# Mutations in a minibinder against the Phytophthora effector PexRD54

The starting design was a 91-residue minibinder that rested its first two helices against a largely helical surface of PexRD54, a WY domain-containing RxLR effector from Phytophthora. Every statement about binding came from a computed assessment of the interface, and the structures too were predicted, not measured.

Target sequence: MMKTVREYYHDISLVDMIVSAMKASSTEKIAKRMELELFRNWHAVSHKTPDDIFQILELDEAGSMLLASPLLDMWIRYLTAFNKQTPSEKTSIIGTFLKYYDESELSQMIITAKGNTNTEKLASNLEDALSLYKNS

Starting binder sequence: SAGLYLALSEILLEEIEKDPGARVVLVRLAVSVMRIFLDDRLPGDDSPEVREIKRFLQRVSDQLDAGDEEALSEETVERLQEYYEVLRASV

Modelled complex:
């Protein structure tokens, strides 16, 4: 129990440090190196899928803040790398979101995110993806 | 995961020598990663050696928070490297 809780909490702490270091030009290069090492460990050592990482980063509990979360950018980078390395287990952003959030919730989040310059492009891509998902 | 934090510690200690302009942030990151390694690998370890390392890392963290430049001294960096080698040998 205590080791499991500490291990989970330590991953979030490390992720927060990496995300913070990426925001500063003086530490961006080292933060990217640290992120690659973290991704290598998740994939090659711990065998974590994008679904696993979505939960480790607590994105399944982000609620209305999902699309504004800086952890979502890291998760998308991991998913992209995972899909390139393991195409037979390829997963989609929208398919993952729909496991944890219903369509009505996501539609509202997308509308809100389209009104924010920082999330506008992500929101437009998700809107297209959700439309394609619904028509398939 | 113990291997991850040791690899990150090595990367950070290496960069401290290369980039004096980022030393404050790099030392803080190294201290934080080494503290996470201790908590993950040696939870509840009360040996004198582990207590010494934990005490030192806490002191550097406190010095960084206070803006005390001793946290950035060559002596501090050398001690971080020494303790990293101790932690690496414990794996």
């Amino acid at each position: 129990m205590m080791k499991t809780v500490r291990e989970y909490y330590h991953d979030i702490s490390l992720v927060d440090m990496i995300v913070s270091a990426m925001k500063a030009s003086s530490t961006e290069k080292i933060a990217k190196r640290m992120e690659l090492e973290l991704f290598r460990n998740w994939h090659a050592v711990s065998h974590k899928t994008p679904d696993d990482i979505f939960q480790i980063l607590e994105l399944d509990e982000a609620g209305s803040m999902l699309l504004a979360s800086p952890l979502l950018d890291m998760w998308i980078r991991y998913l992209t790398a995972f899909n390139k390395q393991t195409p037979s287990e390829k997963t989609s952003i929208i398919g993952t979101f729909l496991k944890y959030y219903d369509e009505s919730e996501l539609s509202q989040m997308i509308i809100t995110a389209k009104g924010n310059t920082n999330t506008e492009k992500l929101a437009s891509n998700l809107e297209d993806a959700l439309s394609l998902y619904k028509n398939s | 995961s113990a291997g991850l934090y040791l690899a990150l510690s090595e990367i950070l200690l290496e960069e401290i020598e290369k980039d004096p302009g980022a030393r404050v942030v790099l030392v803080r990151l190294a201290v934080s990663v080494m503290r996470i390694f201790l908590d993950d690998r040696l939870p509840g370890d009360d040996s004198p050696e582990v207590r010494e390392i934990k005490r030192f890392l806490q002191r550097v963290s406190d010095q960084l928070d206070a803006g005390d430049e001793e946290a950035l001294s060559e002596e501090t960096v050398e001690r971080l490297q020494e303790y990293y080698e101790v932690l690496r040998a414990s794996v």

On binder helix 1, Leu4, Tyr5, Ala7, Leu8, Ile11 and Leu12 together covered target Leu14, Ile30, Arg33, Met34, Glu37, Leu38 and Asn41, while Glu14 and Glu15 formed salt bridges with target Arg33. Helix 2 ran across target Thr27, Ile30, Met17 and His10. Each step mutated the best binder so far, called the template, and was compared with it.

Step 1. L12F replaced a helix 1 leucine that lay against target Ile30 and Met34. The variant was predicted to bind worse, and it could not be placed reliably on the target. A rigid ring may have fitted this hydrophobic patch less well than leucine.

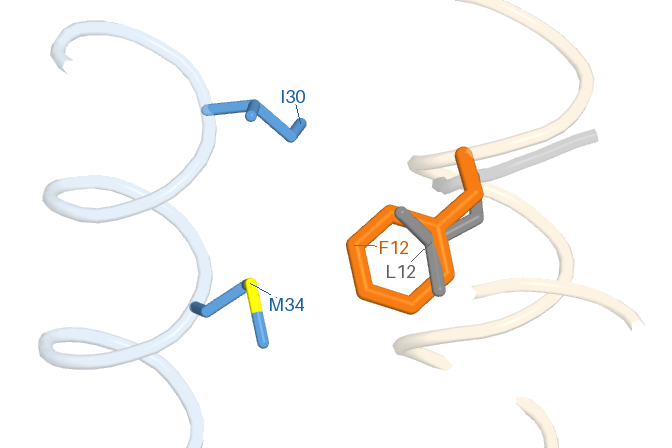
L12F beside target Ile30 and Met34, with the old side chain gray, the new one orange and target residues blue. Throughout, dashed lines are the polar contacts of just the one model drawn; some don't hold up in repeat predictions, and the text doesn't count them.

Step 2. L4H/L29F changed Leu4, which touched target Leu14, Glu37, Leu38 and Asn41, and Leu29 on helix 2, which touched target Met17. Predicted binding was worse. No dependable pose emerged, so added polarity at position 4 could not be told apart from added bulk at position 29 as the cause.

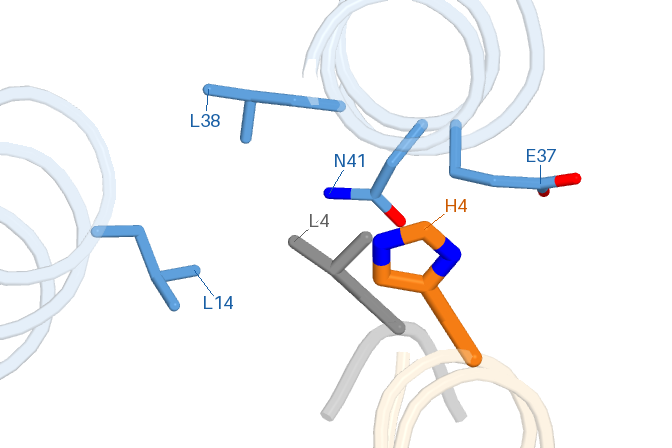
L4H with target Leu14, Glu37, Leu38 and Asn41.

Step 3. Y5A/L12A shortened two helix 1 side chains, Tyr5 on target Leu14 and Leu12 on target Ile30 and Met34. This pair was predicted to bind worse, with an uncertain binding geometry. Loss of hydrophobic surface was a plausible reason, although neither mutation was tested alone.

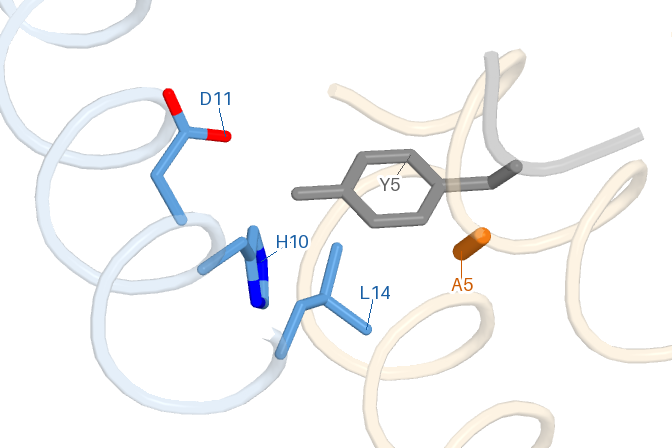
Y5A with target His10, Asp11 and Leu14.

Step 4. Y5A/L8F removed the tyrosine ring from target Leu14 and enlarged Leu8, which sat among target Leu14, Met34 and Glu37. The prediction was essentially unchanged, and the template was retained. Ala5 made no lasting contact, whereas Phe8 kept the leucine's partners and also reached target Ile18. Either both mutations were tolerated or a gain offset a loss.

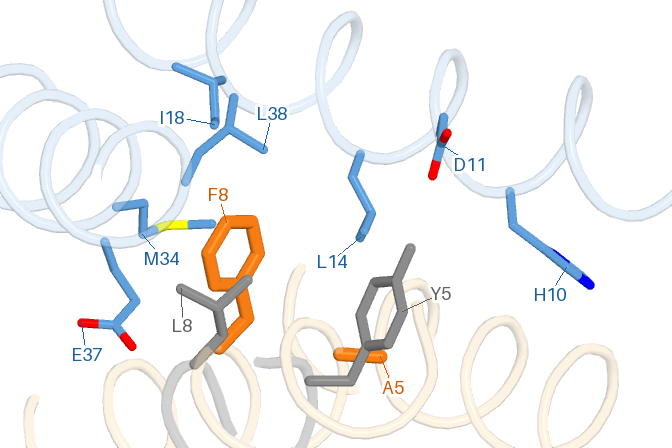
Y5A/L8F with target His10, Asp11, Leu14, Ile18, Met34, Glu37 and Leu38.

Step 5. I11W put tryptophan in place of a helix 1 isoleucine that leaned on target Arg33. The mutant was predicted to bind worse and had no well-defined pose. The indole was probably too large for the space beside the target helix.

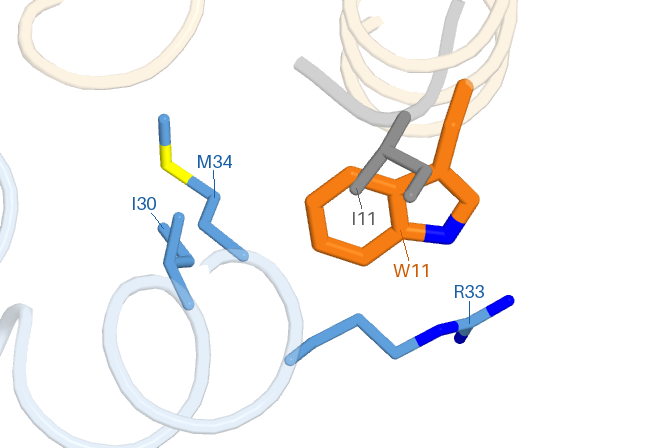
I11W with target Ile30, Arg33 and Met34.

Step 6. S1Y/D19Q altered two loop residues, Ser1 grazing target Asn41 and Asp19 grazing target Ser26. The computed outcome was worse binding. The complex could not be modelled with confidence, and the faint original contacts did not explain why.

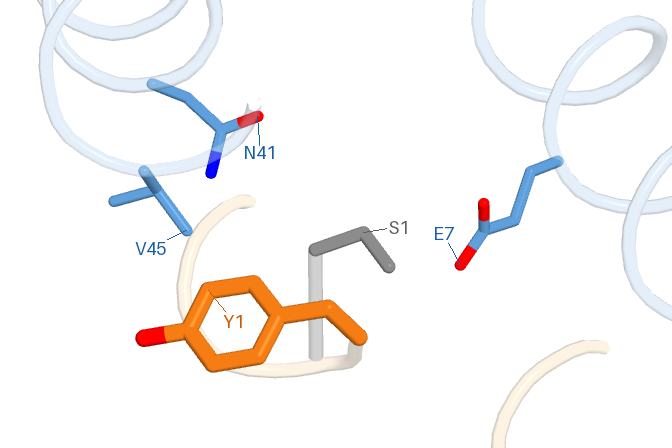
S1Y with target Glu7, Asn41 and Val45.

Step 7. I36M exchanged a helix 2 isoleucine that rested on target His10. The variant was predicted to bind far better and became the template. Met36 lay against target Leu14 and Met17, although binder Tyr5 left target Leu14 and binder Glu15 lost its salt bridge to target Arg33. The longer, unbranched side chain apparently reached hydrophobic surface that isoleucine could not, and methionine also generally suits a helix better.

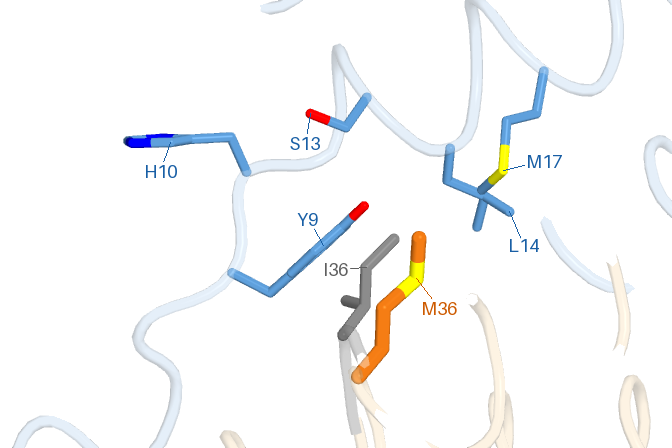
I36M with target Tyr9, His10, Ser13, Leu14 and Met17.

Step 8. D19L/L26F changed loop residue Asp19, at the edge of target Ser26, and helix 2 residue Leu26, on target Ile30. Binding was predicted to be far worse. Leu19 still only brushed target Ser26, and Phe26 touched target Thr27 and Ile30. Binder Glu15 regained its salt bridge and Asp39 met target Arg6, but Met36 lost target Met17. The ring may have shifted helix 2, though an exposed leucine in the loop could also have contributed.

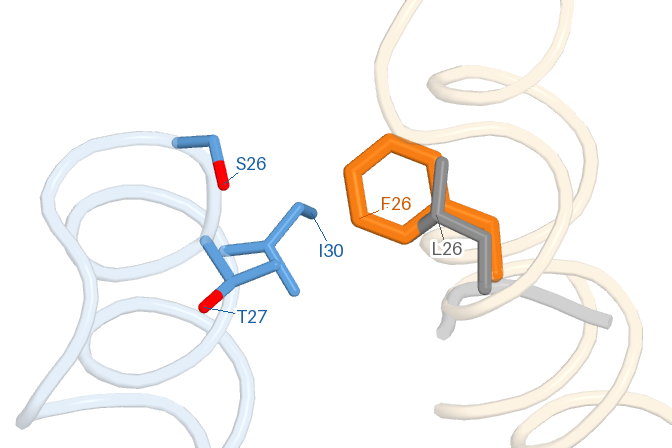
L26F with target Ser26, Thr27 and Ile30.

Step 9. G21E/L29M replaced a loop glycine with no regular target partner and the helix 2 leucine on target Met17. Predicted to bind better, this variant became the template. Glu21 made no stable contact, while Met29 spanned target Met17, Ala21 and Met34. Binder Val33 took over from Ser32 and Met36 against target Met17. The reach of a flexible methionine was the likelier explanation, but its effect was not isolated.

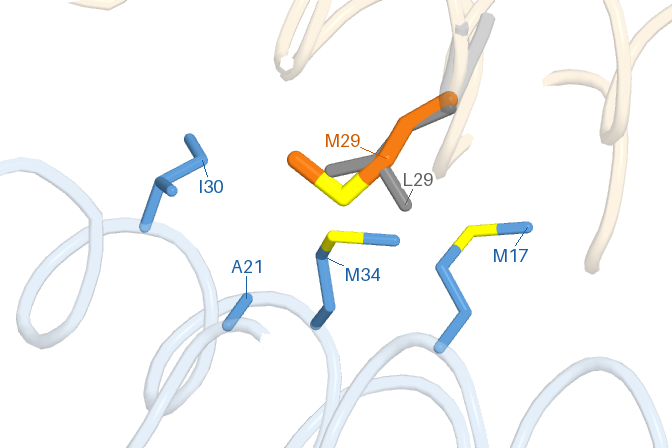
L29M with target Met17, Ala21, Ile30 and Met34.

Step 10. E14D shortened the helix 1 glutamate that formed a salt bridge with target Arg33. Predicted binding stayed about the same, and the mutation was not kept. Asp14 had no persistent target contact, suggesting that the salt bridge contributed little, as is common for ion pairs exposed to water.

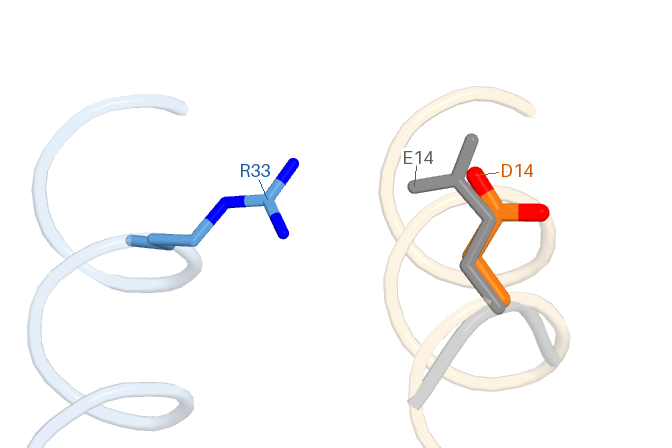
E14D with target Arg33.

Step 11. L12Y replaced Leu12, which in this template rested on target Met34. The mutant was predicted to bind far worse. Tyr12 touched target Ile30 and Met34, and binder Tyr5 and Glu15 gained polar bonds to target His10 and Arg33, respectively. On helix 2, however, Val33 lost target Met17 and Met36 lost target Ser13. As with L12F, an aromatic ring seemed too bulky here, perhaps altering how both helices sat.

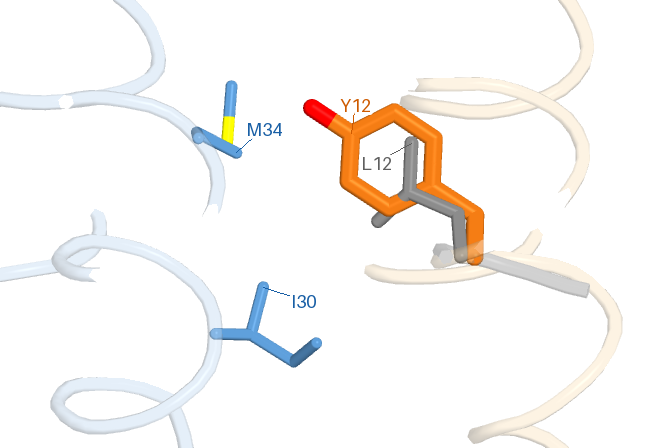
L12Y with target Ile30 and Met34.

Step 12. E15K/D39W removed two acidic side chains. Glu15 on helix 1 touched target Ile30, and Asp39 on helix 2 held target Arg6 by a salt bridge and His10 by a hydrogen bond. The prediction was for worse binding. Lys15 still touched target Ile30, but Trp39 merely rested on target His10. The lost polar bonds, the bulk of tryptophan or a positive charge near target Arg33 could each have been responsible.

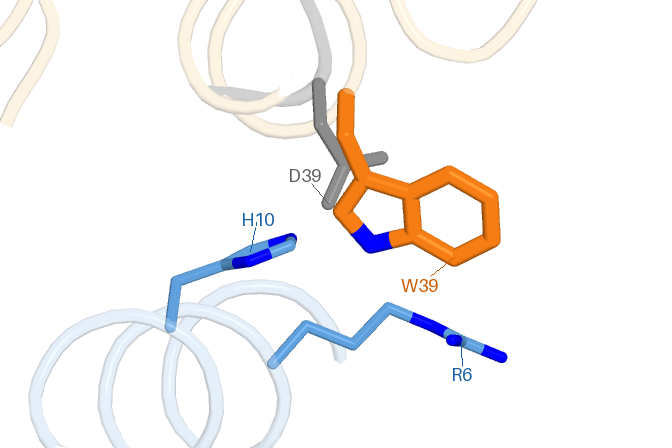
D39W with target Arg6 and His10.

Step 13. L4Y/E15W introduced aromatic rings at Leu4, which contacted target Glu37, Leu38 and Asn41, and at Glu15, on target Ile30. The double mutant was predicted to bind worse. Tyr4 traded target Glu37 for Leu14, and Trp15 added target Lys29. Binder Tyr5 and Ser32 gained contacts, while Glu14, Val33 and Asp39 each lost some. The larger side chains seemed to rearrange the interface without improving its fit.

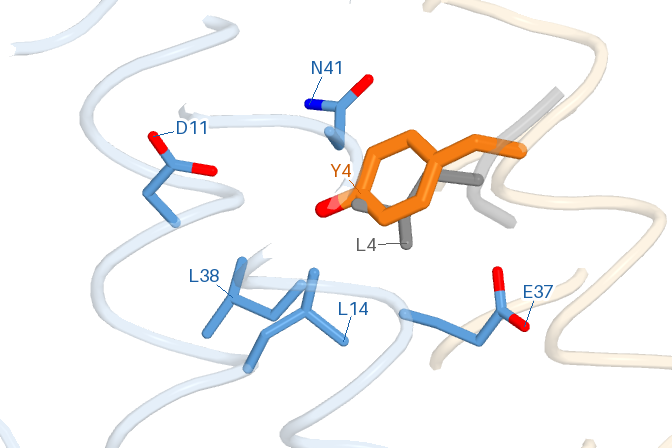
L4Y with target Asp11, Leu14, Glu37, Leu38 and Asn41.

Step 14. A22Q/D39Q changed a loop alanine that skimmed target Ser26 and Thr27, and the aspartate paired with target Arg6 and His10. The variant was predicted to bind about as well as the template, which stayed in place. Gln22 hydrogen-bonded to target Ser26, and Gln39 kept only packing against target His10. Either the aspartate's polar bonds were dispensable or the new bond compensated for them.

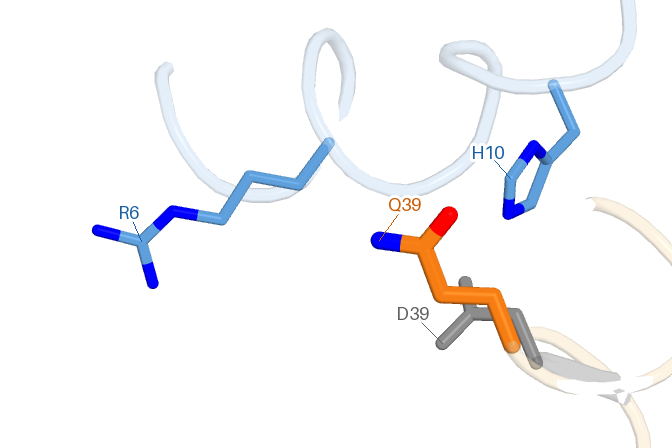
D39Q with target Arg6 and His10.

Step 15. L4E placed a negative charge where leucine met target Glu37, Leu38 and Asn41. Far worse binding was predicted, with no trustworthy pose. Glutamate probably gave up hydrophobic packing and was repelled by target Glu37. Together with the histidine and tyrosine variants, this suggested a preference for an aliphatic side chain here.

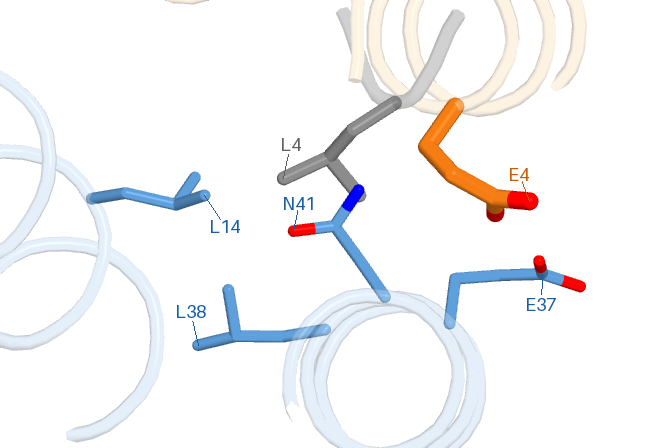
L4E with target Leu14, Glu37, Leu38 and Asn41.

Step 16. S32G/K54R altered Ser32 on helix 2, in marginal contact with target Met17, and Lys54 on helix 3, which had no consistent target partner. No real change in binding was predicted, and neither mutation was carried forward. Gly32 remained marginal and Arg54 gained no partner, consistent with minor roles for both positions.

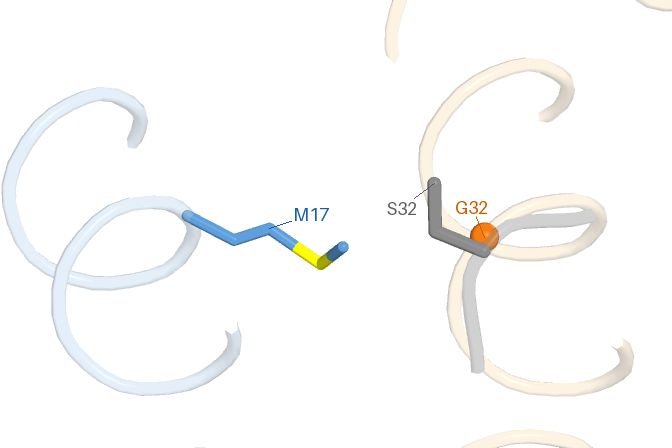
S32G with target Met17.

Step 17. L8A/I11W shrank Leu8, which lay on target Leu14, Met34 and Glu37, and enlarged Ile11, which lay on target Ile30, Arg33 and Glu37. This combination was predicted to bind far worse and gave no reliable placement. Tryptophan had already been unfavorable alone in step 5, and alanine may also have left a cavity at the center of the interface.

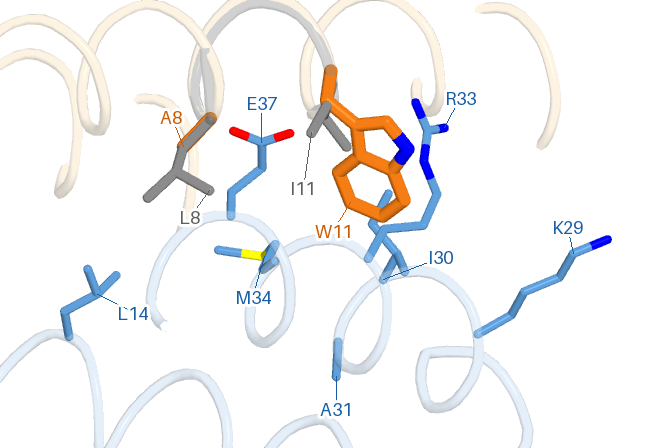
L8A/I11W laid onto the earlier design's pose, with target Leu14, Lys29, Ile30, Ala31, Arg33, Met34 and Glu37.

Step 18. D19N/R41P changed two loop residues, Asp19, lightly touching target Ser26, and Arg41, with no lasting target contact. The variant was predicted to bind better and was adopted as the template. Asn19 hydrogen-bonded to the backbone of target Ser26, and Pro41 grazed target Arg6. Binder Tyr5 gained a hydrogen bond to target His10 and Glu21 met target Ser26, while binder Glu14, Val25 and Leu26 lost contacts. The amide may have anchored one loop and proline stiffened the other, but their contributions were not separated.

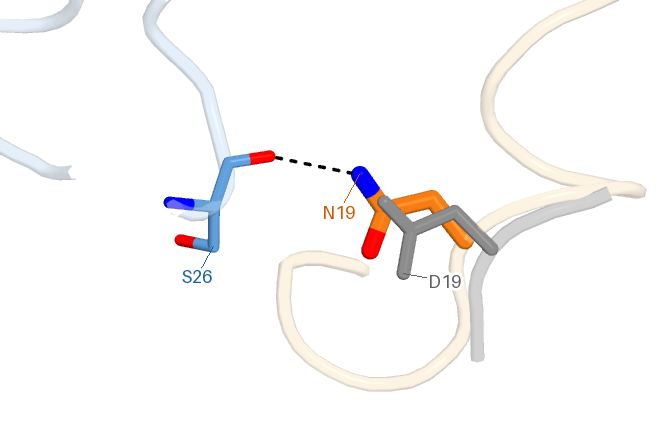
D19N with target Ser26.

Step 19. A22Q/M36T replaced Ala22, at the fringe of target Ser26 and Thr27, and Met36, which now lay on target His10 and Leu14. Predicted binding was worse. Gln22 hydrogen-bonded to target Ser26, which binder Asn19 and Glu21 both lost. Thr36 kept only target His10, and binder Tyr5 shifted to that residue's backbone and to target Leu14. Since A22Q had been tolerated in step 14, the short, branched threonine was the likelier cause, although competition within the loop remained possible.

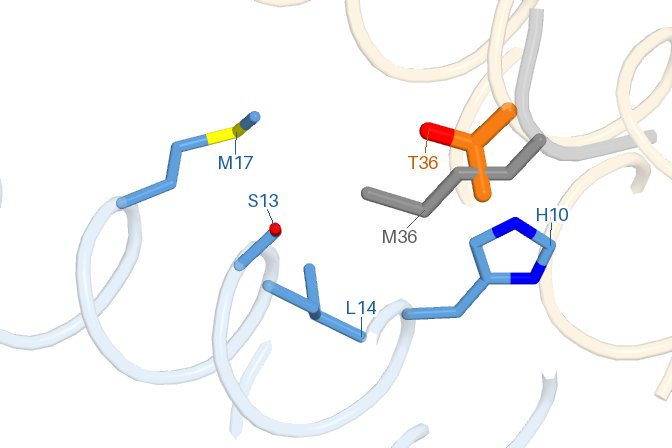
M36T with target His10, Ser13, Leu14 and Met17.

The best design overall was the template from step 18, carrying D19N/G21E/L29M/I36M/R41P. It was predicted to bind far better than the starting design, and its interface was modelled with confidence.

Final binder sequence: SAGLYLALSEILLEEIEKNPEARVVLVRMAVSVMRMFLDDPLPGDDSPEVREIKRFLQRVSDQLDAGDEEALSEETVERLQEYYEVLRASV

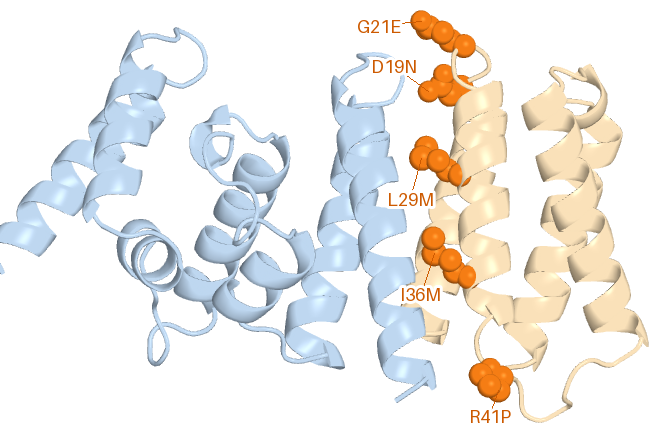
The final complex, with the target pale blue, the binder pale orange and side chains that differ from the start as orange spheres.

The predictions favored a binder that covered target Leu14, Met17, Ile30, Met34 and Leu38 with medium-sized hydrophobic side chains. On helix 1, these were Leu4, Leu8, Ile11 and Leu12, with phenylalanine tolerated at position 8 alongside Y5A. On helix 2, flexible methionines were favored at positions 36 and 29, supported by Val33. The evidence was clearest for Met36, the only retained mutation tested alone.

At the rim, the favored design made hydrogen bonds from Ser1 to target Asn41, from Tyr5 and Asp39 to target His10, and from Asn19 to the backbone of target Ser26. Salt bridges to target Arg33 appeared dispensable.

The predictions argued against a negative charge at binder position 4, tryptophan at 11 and aromatic rings at 12. Less directly, paired mutations counted against rings at binder positions 4, 26 and 29, alanine at 8 or 12, and threonine at 36. Extra contacts from a bulky side chain did not improve predicted binding when helix 2 lost part of its packing against target Met17.